# A nanobody against a nucleotidyltransferase domain

The most distinctive residue of this site was a strand leucine, whose backbone hydrogen-bonded to the backbone of the nanobody's CDR3 loop. It belonged to a polymerase beta nucleotidyltransferase domain-containing protein from Bacteroidota. All structures and binding outcomes here were computed, with no affinity measurements behind them.

Target: MNKNLNVGLSSCDLESIVKIIKQCSKVNEVILFGSRAKGTFSNGSDIDIALKGENILLNDVLDLSIELEGLNLPYKFDLIIFNRIKEKALIEHISRVGISL

Starting nanobody: EVQLVESGGGLVQPGGSLRLSCAASGFTFSDYYMSWVRQAPGKGLEWVAVIEDDGITKDYVDSVKGRFTISRDNAKKSLYLQMNSLRAEDTAVYYCARVGGPTPGGVFVIRLVRGQGTLVTVSS

Folding the sequences together gives this model.
């Protein structure tokens, strides 16, 4: 992971987030997208994360959401399962501006 | 604004039963997956049960399987948890949670939103 990313999050926070998500062995890539990836974020912007992997289930993502909340960071997380995205524009956005963490 | 209001908690003896209810407002309830999560004293959050929008597809954490039943009434915008054979280890604040749902573009976004909680105490 590139620890010097300019996405409005400290390297410590980014490391904590990635560590939690990578505990799920089904996830093979963690992609930041949305305003933080585009550089259009504000201090309170959500953290939009796409999860790439095989057979990621709802309960896997629920477990991740709960653990991320336990970090007590002042951010809200939006998690999506990349392999389940049907909206072509979103797939293209993530491919174009997404940052692999 | 999304609101989730839990009720039905209280003090119960081991082996007893309680039924928790959650009234939801501010969103299209029937479009979303719902869950019960709990937090025991001094511990982190734990998901307990999840139910899909169809009201049929359900899953439970192993420690409550066979004892707890999650259900929903989409017409009443209500979520329920029937808790039987309660144990001291079930003592916790129980939260109604909206897990995730479809967006207009067909993208399924997972964001955990929970209410204020209702206290369940299982003690002699």
């Amino acid at each position: 992971m590139n620890k010097n990313l300019n996405v409005g999050l400290s390297s410590c926070d980014l490391e904590s987030i990635v560590k939690i998500i990578k505990q799920c062995s089904k996830v093979n890539e963690v992609i930041l997208f949305g305003s933080r990836a585009k550089g259009t974020f504000s201090n309170g912007s959500d953290i939009d994360i796409a999860l790439k992997g095989e057979n990621i289930l709802l309960n896997d993502v629920l477990d991740l959401s709960i653990e991320l909340e336990g970090l007590n960071l002042p951010y809200k997380f939006d998690l999506i399962i990349f392999n389940r995205i049907k909206e072509k524009a979103l797939i293209e956005h993530i491919s174009r501006v997404g940052i692999s963490l | 604004e999304v609101q989730l209001v839990e009720s039905g908690g209280g003090l119960v003896q081991p082996g007893g039963s309680l039924r928790l209810s959650c009234a939801a407002s501010g969103f299209t309830f029937s479009d979303y997956y719902m869950s019960w999560v709990r937090q025991a004293p001094g511990k982190g959050l734990e998901w307990v049960a999840v139910i899909e929008d169809d009201g049929i597809t359900k899953d439970y954490v192993d420690s409550v399987k066979g004892r707890f039943t999650i259900s929903r009434d989409n017409a009443k915008k209500s979520l329920y948890l029937q808790m039987n054979s309660l144990r001291a280890e079930d003592t916790a604040v129980y939260y109604c949670a909206r897990v995730g749902g479809p967006t207009p573009g067909g993208v399924f976004v997972i964001r955990l939103v929970r209410g204020q909680g209702t206290l369940v105490t299982v003690s002699s």

Numbering runs sequentially along each chain, without an antibody scheme. Initially, CDR3 lay along the target strand around that leucine, Leu79, and joined framework residues in covering the target's helical face from Leu58 to Glu69. Each round changed the incumbent, the best design so far, and only improvements were carried forward.

## CDR3 along the target strand

Round 1 made Arg111Ala in CDR3, removing an arginine that formed salt bridges with target Asp46 and Asp78 and lay against Lys76. The predicted interface became neither stronger nor weaker. Alanine only grazed target Lys76, Phe77 and Asp78, so the bridges may have barely repaid the cost of desolvating their charges.

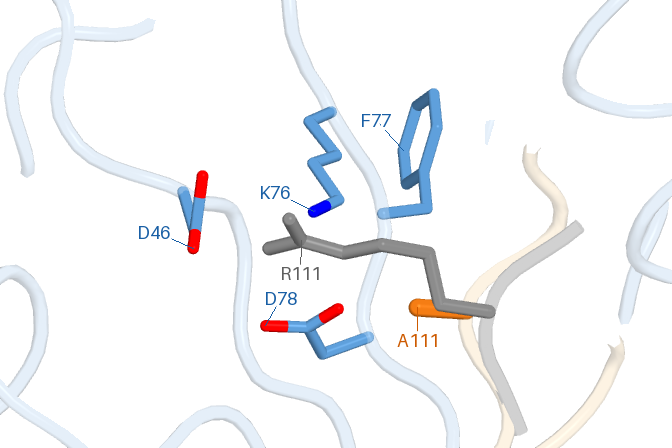
Arg111Ala, with the old side chain gray, the new one orange, and target Asp46, Lys76, Phe77 and Asp78 blue. Only one of the repeated predictions is pictured each time, with dashes for its possible hydrogen bonds; only those that persist from model to model count as bonds in the text.

Round 2 combined Gly105Arg and Ile110Phe in CDR3. The glycine had brushed target Glu87, while the isoleucine rested on Leu58 and Val61 and made the backbone bond to Leu79. This binder was expected to bind more avidly and became the incumbent. Phe110 kept those contacts and added packing against target Leu79, binder Val50 reached target Leu58, and Arg105 skimmed target Glu87 and Leu90. The ring plausibly filled the hydrophobic patch better, though neither change was tested alone.

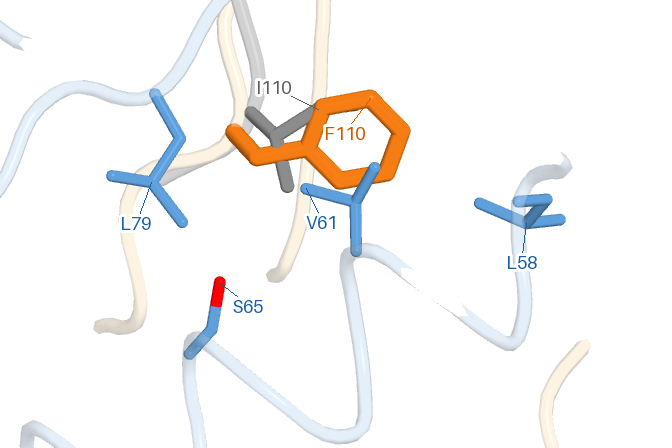
Ile110Phe among target Leu58, Val61, Ser65 and Leu79.

## Around target Leu58 and Glu87

Round 3 paired Glu52Phe in CDR2 with Arg105Lys. The glutamate had lightly touched target Leu58, and the arginine Glu87 and Leu90. The modelled association seemed to hold. Phe52 settled against target Leu58 and Lys105 grazed only Glu87, without evident net benefit.

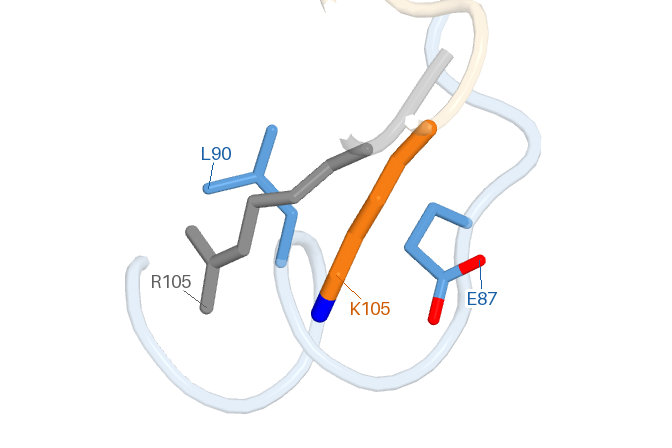
Arg105Lys near target Glu87 and Leu90.

Round 4 tried Tyr33Asp in CDR1, where the tyrosine leaned on target Leu58. Computed binding stayed about level. Aspartate still met that leucine, suggesting that the ring was dispensable.

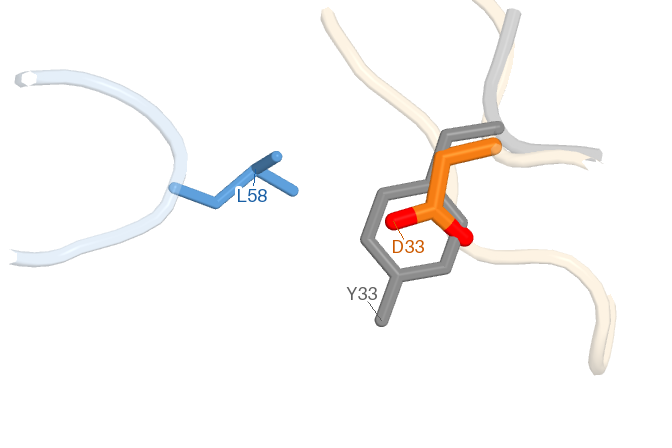
Tyr33Asp beside target Leu58.

## The middle of CDR3

Round 5 made Phe108Tyr, at a residue in glancing contact with target Leu79 and Ile80. The binder was predicted to bind less avidly than the incumbent. Tyrosine touched the same residues, but binder Val37 lost its packing on target Ile66, as did binder Leu112 on Ile66 and Glu69. Nothing local explained the hydroxyl's effect.

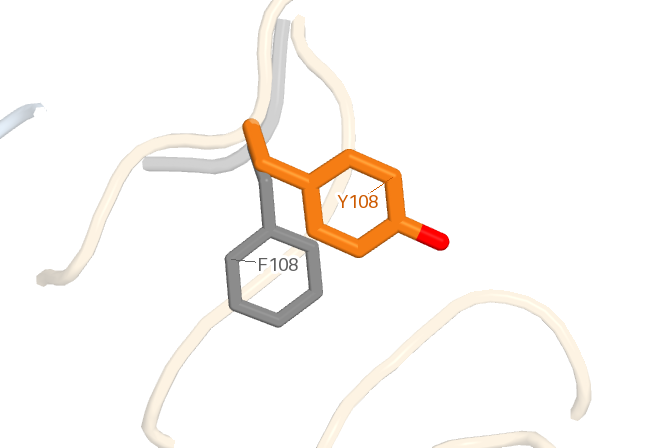
Phe108Tyr, with no target residue close enough to draw.

Round 6 introduced Val107Leu and Val109Leu. The first valine had sat against target Ile80 and Leu90, the second against Asp78 and Ile80. The modelled association deteriorated. Leu107 traded target Ile80 for Glu87, while Leu109 kept its partners. Compact, beta-branched residues may have suited this stretch better, but either change could have been responsible.

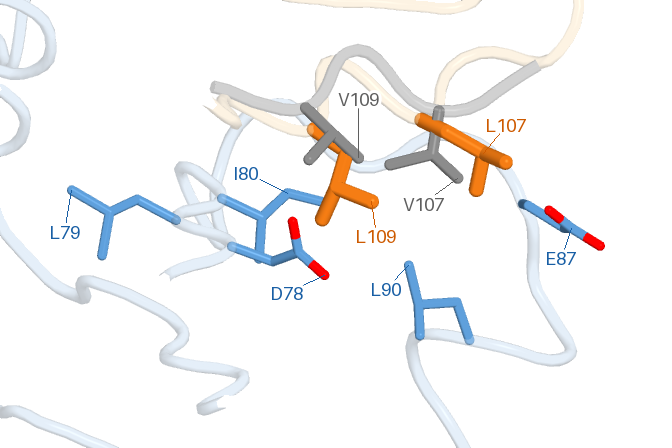
Val107Leu and Val109Leu with target Asp78, Ile80, Glu87 and Leu90.

Round 7 tested Phe110His, replacing the ring that covered target Leu58, Val61 and Leu79. The predicted interface became weaker. Histidine instead met and hydrogen-bonded to target Asp78, giving up the hydrophobic contacts and the backbone bond, while binder Val37 and Trp47 came off target Ile66. A polar ring probably matched this greasy patch poorly.

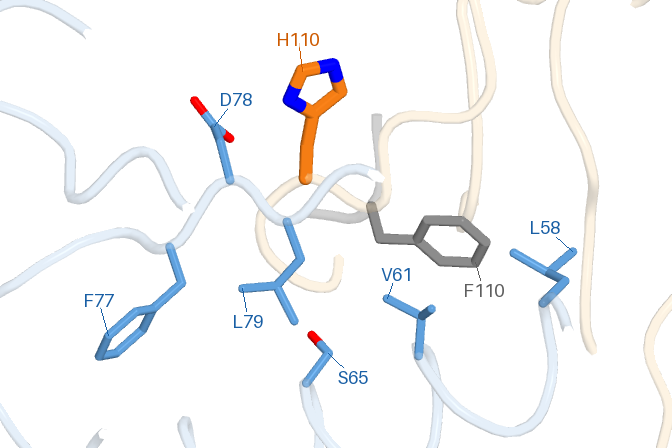
Phe110His amid target Leu58, Val61, Asp78 and Leu79.

Round 8 combined Val109Glu and Phe110Trp, changing the valine on target Asp78 and Ile80 and the phenylalanine on the hydrophobic patch. The binder was expected to bind far less avidly, and could not be placed reliably. Repulsion from target Asp78 and crowding by the larger indole were both possible causes.

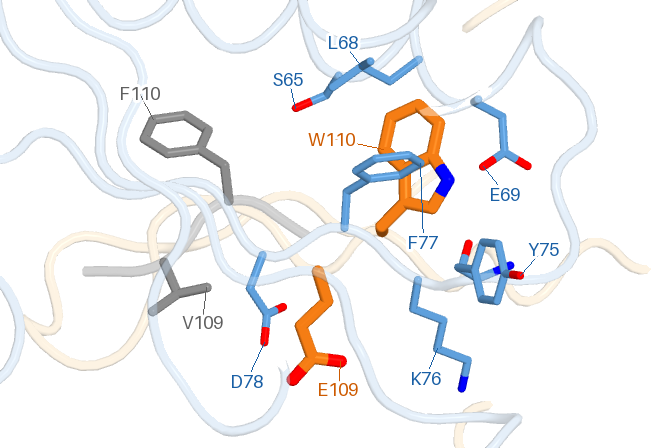
Val109Glu and Phe110Trp laid onto the earlier pose, near target Ser65, Lys76, Phe77 and Asp78.

## The flanks of CDR3

Round 9 made Arg105Met and Leu112His. The arginine had skimmed target Glu87 and Leu90, and the leucine had rested on helical Ile66 and Glu69. The computed association worsened. Methionine kept the light contacts, whereas His112 exchanged its packing for a hydrogen bond to target Glu69. Lost nonpolar contact was the likelier cause, though not isolated here.

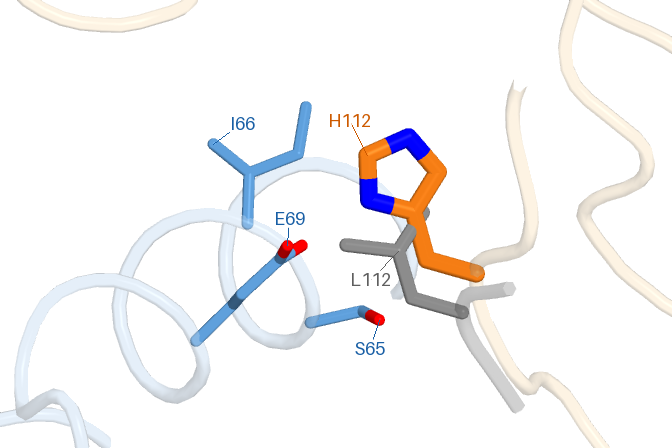
Leu112His beside target Ser65, Ile66 and Glu69.

Round 10 coupled Gly101Ile, at a CDR3 position without a steady target partner, with Arg105Gly, removing the side chain near target Glu87 and Leu90. The predicted interface weakened. Ile101 found no partner either, Gly105 brushed target Arg84, Lys86 and Glu87, and binder Val107 gained target Ile85 while Leu112 lost Glu69. Either change might have altered the loop's preferred shape.

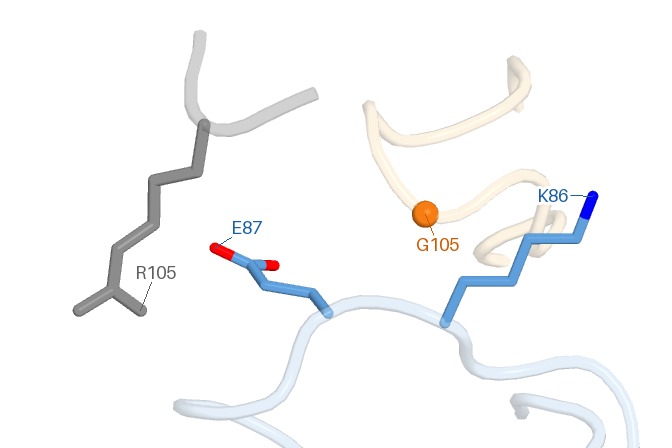
Arg105Gly near target Lys86 and Glu87, with the old binder laid onto the new pose.

Round 11 replaced that same loosely engaged arginine alone, through Arg105Tyr. The binder was expected to bind about as avidly as the incumbent. Tyrosine lay more fully against target Glu87, but binder Val50 left target Leu58, perhaps cancelling any gain.

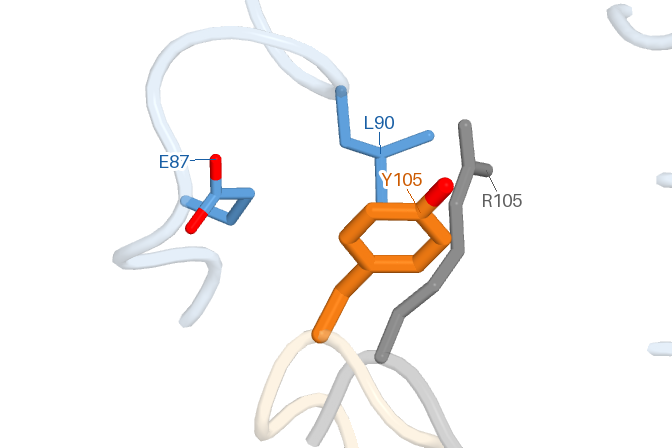
Arg105Tyr with target Glu87 and Leu90.

Round 12 tried Leu112Lys, where leucine covered target Ile66 and Glu69. The modelled association deteriorated sharply, leaving no trustworthy pose. Despite the nearby glutamate, this position apparently needed nonpolar packing more than a complementary charge.

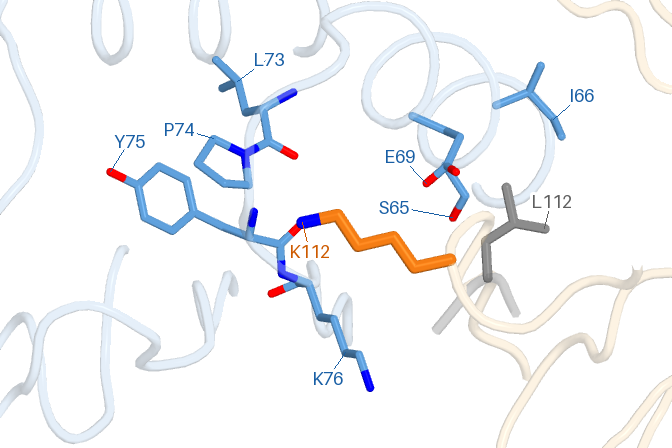
Leu112Lys laid onto the earlier pose, near target Ser65, Ile66, Glu69 and Lys76.

## Beside the strand and the helix

Round 13 made Phe108Arg, replacing the ring that grazed target Leu79 and Ile80. The predicted interface became stronger, and the change was kept. Arginine touched those residues just as lightly, but binder Arg105 and Val107 settled onto target Leu90 and Ile85 respectively, while binder Val37 left target Ile66. The benefit may have come indirectly, through loop positioning or attraction to an acidic site.

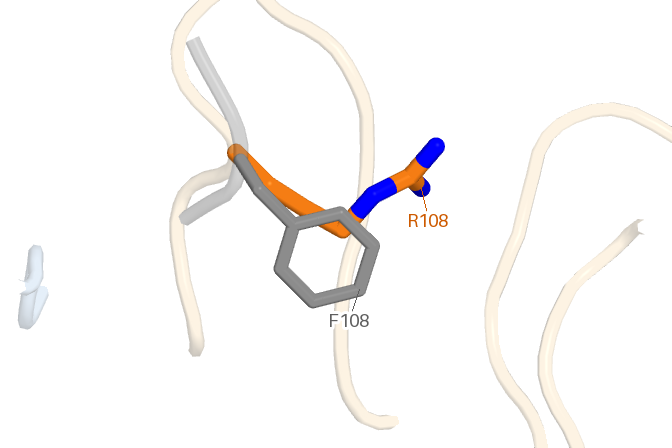
Phe108Arg, with no target residue within drawing distance.

Round 14 tested Arg111His, at the arginine bridging target Asp46 and Asp78. The binder was predicted to bind less avidly. Histidine stayed against target Lys76 and hydrogen-bonded to Asp78, without salt bridges. Since alanine had been tolerated in an earlier background, an awkwardly fitting ring seemed a better explanation than lost charge alone.

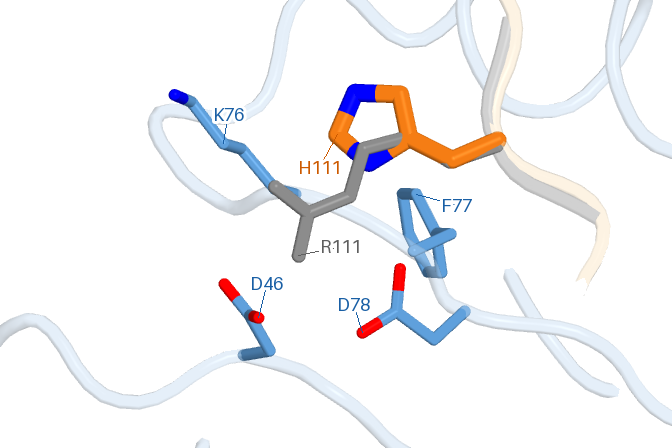
Arg111His among target Asp46, Lys76, Phe77 and Asp78.

Round 15 made Val50Leu in CDR2, where valine contacted target Leu58 and Leu62. The computed association seemed to hold. Leucine retained only Leu58, while binder Asp59 gained a hydrogen bond to target Asn59, possibly an even trade.

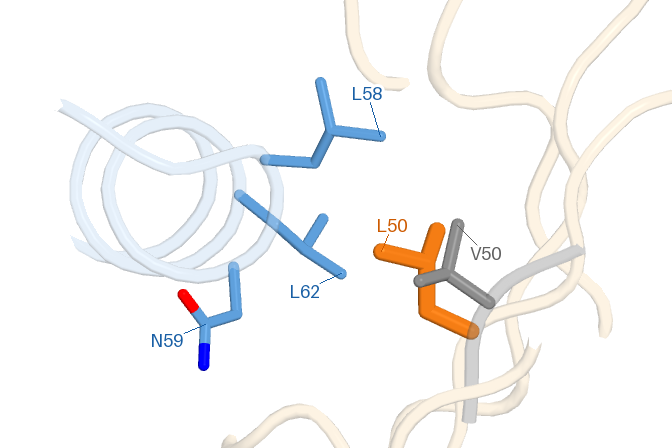
Val50Leu facing target Leu58, Asn59 and Leu62.

Round 16 combined Arg108Met and Val109Met. The arginine had brushed target Leu79 and Ile80, and the valine had pressed on Asp78 and Ile80. The modelled interface became weaker. Both methionines kept those contacts, but binder Arg105 and Val107 lost their packing on target Leu90 and Ile85, while contacts with target Ser65 and Ile66 were gained. This largely reversed the shift of round 13, although neither change could be blamed alone.

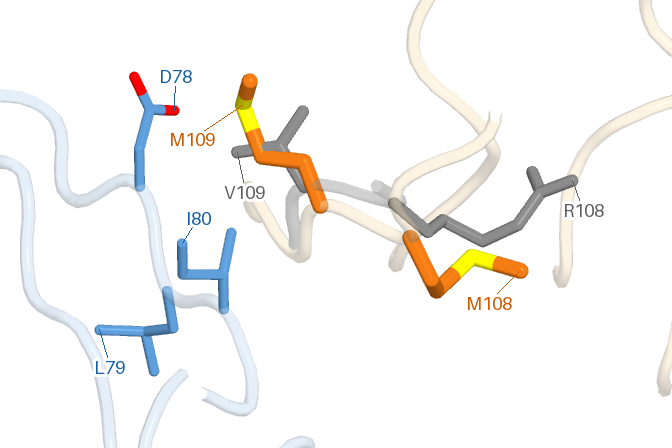
Arg108Met and Val109Met along target Asp78, Leu79 and Ile80.

## From the target's Glu87 loop to its Glu69 helix

Round 17 tried Arg105His, where arginine now lay against target Glu87 and Leu90. The binder was expected to bind more avidly and became the incumbent. Histidine preserved that packing and added a hydrogen bond to Glu87, while binder Val107 reached target Arg84. The compact ring probably placed its donor better than the longer side chains had.

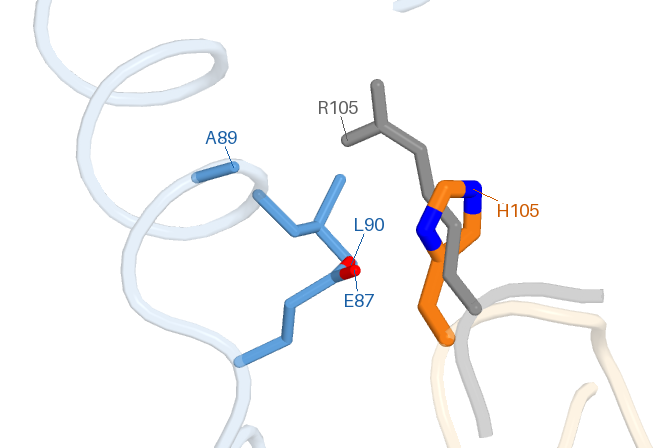
Arg105His beside target Glu87, Ala89 and Leu90.

Round 18 paired Val109Phe and Leu112Tyr, replacing the valine on target Asp78 and Ile80 and the leucine on Ile66 and Glu69. The predicted association deteriorated greatly. Phe109 lost target Ile80, Tyr112 merely grazed Glu69, and binder Val107 left target Arg84. One or both rings were probably too bulky.

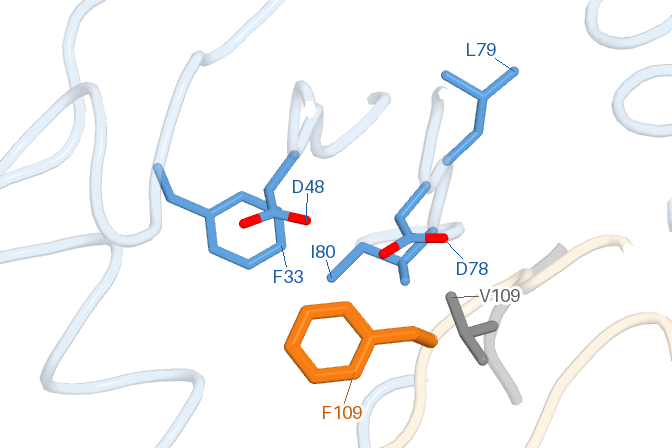
Val109Phe near target Phe33, Asp48, Asp78 and Ile80.

## The whole interface

The best design came from round 17 and carried Gly105His, Phe108Arg and Ile110Phe relative to the start. Its predicted binding was far better than the starting nanobody's, with a confidently modelled interface.

Final nanobody: EVQLVESGGGLVQPGGSLRLSCAASGFTFSDYYMSWVRQAPGKGLEWVAVIEDDGITKDYVDSVKGRFTISRDNAKKSLYLQMNSLRAEDTAVYYCARVGGPTPHGVRVFRLVRGQGTLVTVSS

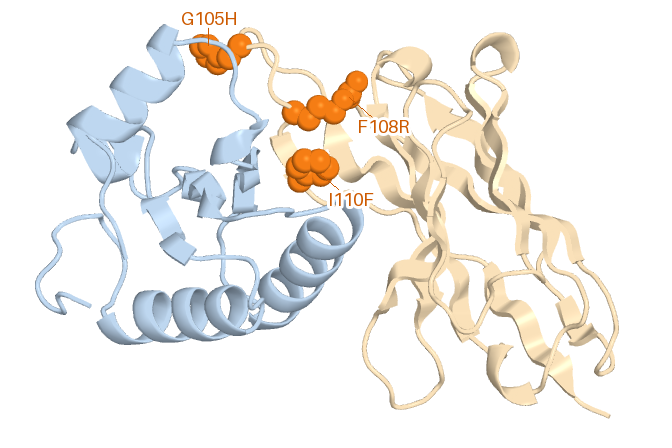
The final complex, with the target pale blue, the binder pale orange and side chains differing from the start as orange spheres.

The predictions favored a CDR3 that paired its backbone with target Leu79 and set phenylalanine at binder position 110 against target Leu58 and Val61. Around it, they favored leucine at 112 on target Ile66 and Glu69, histidine at 105 bonded to target Glu87, and arginine at 108 despite its slight contact. Valines at binder 107 and 109 looked preferable, although they were only changed in paired substitutions. Binder Trp47, Val99 and Arg114 also engaged the helical face but were never varied.

Binder positions 33, 50 and 52 tolerated the changes tried, and 111 accepted alanine but not histidine. The predictions disfavored polar or charged replacements at 110 and 112, tyrosine at 108, and combinations that put a larger or acidic side chain at 109.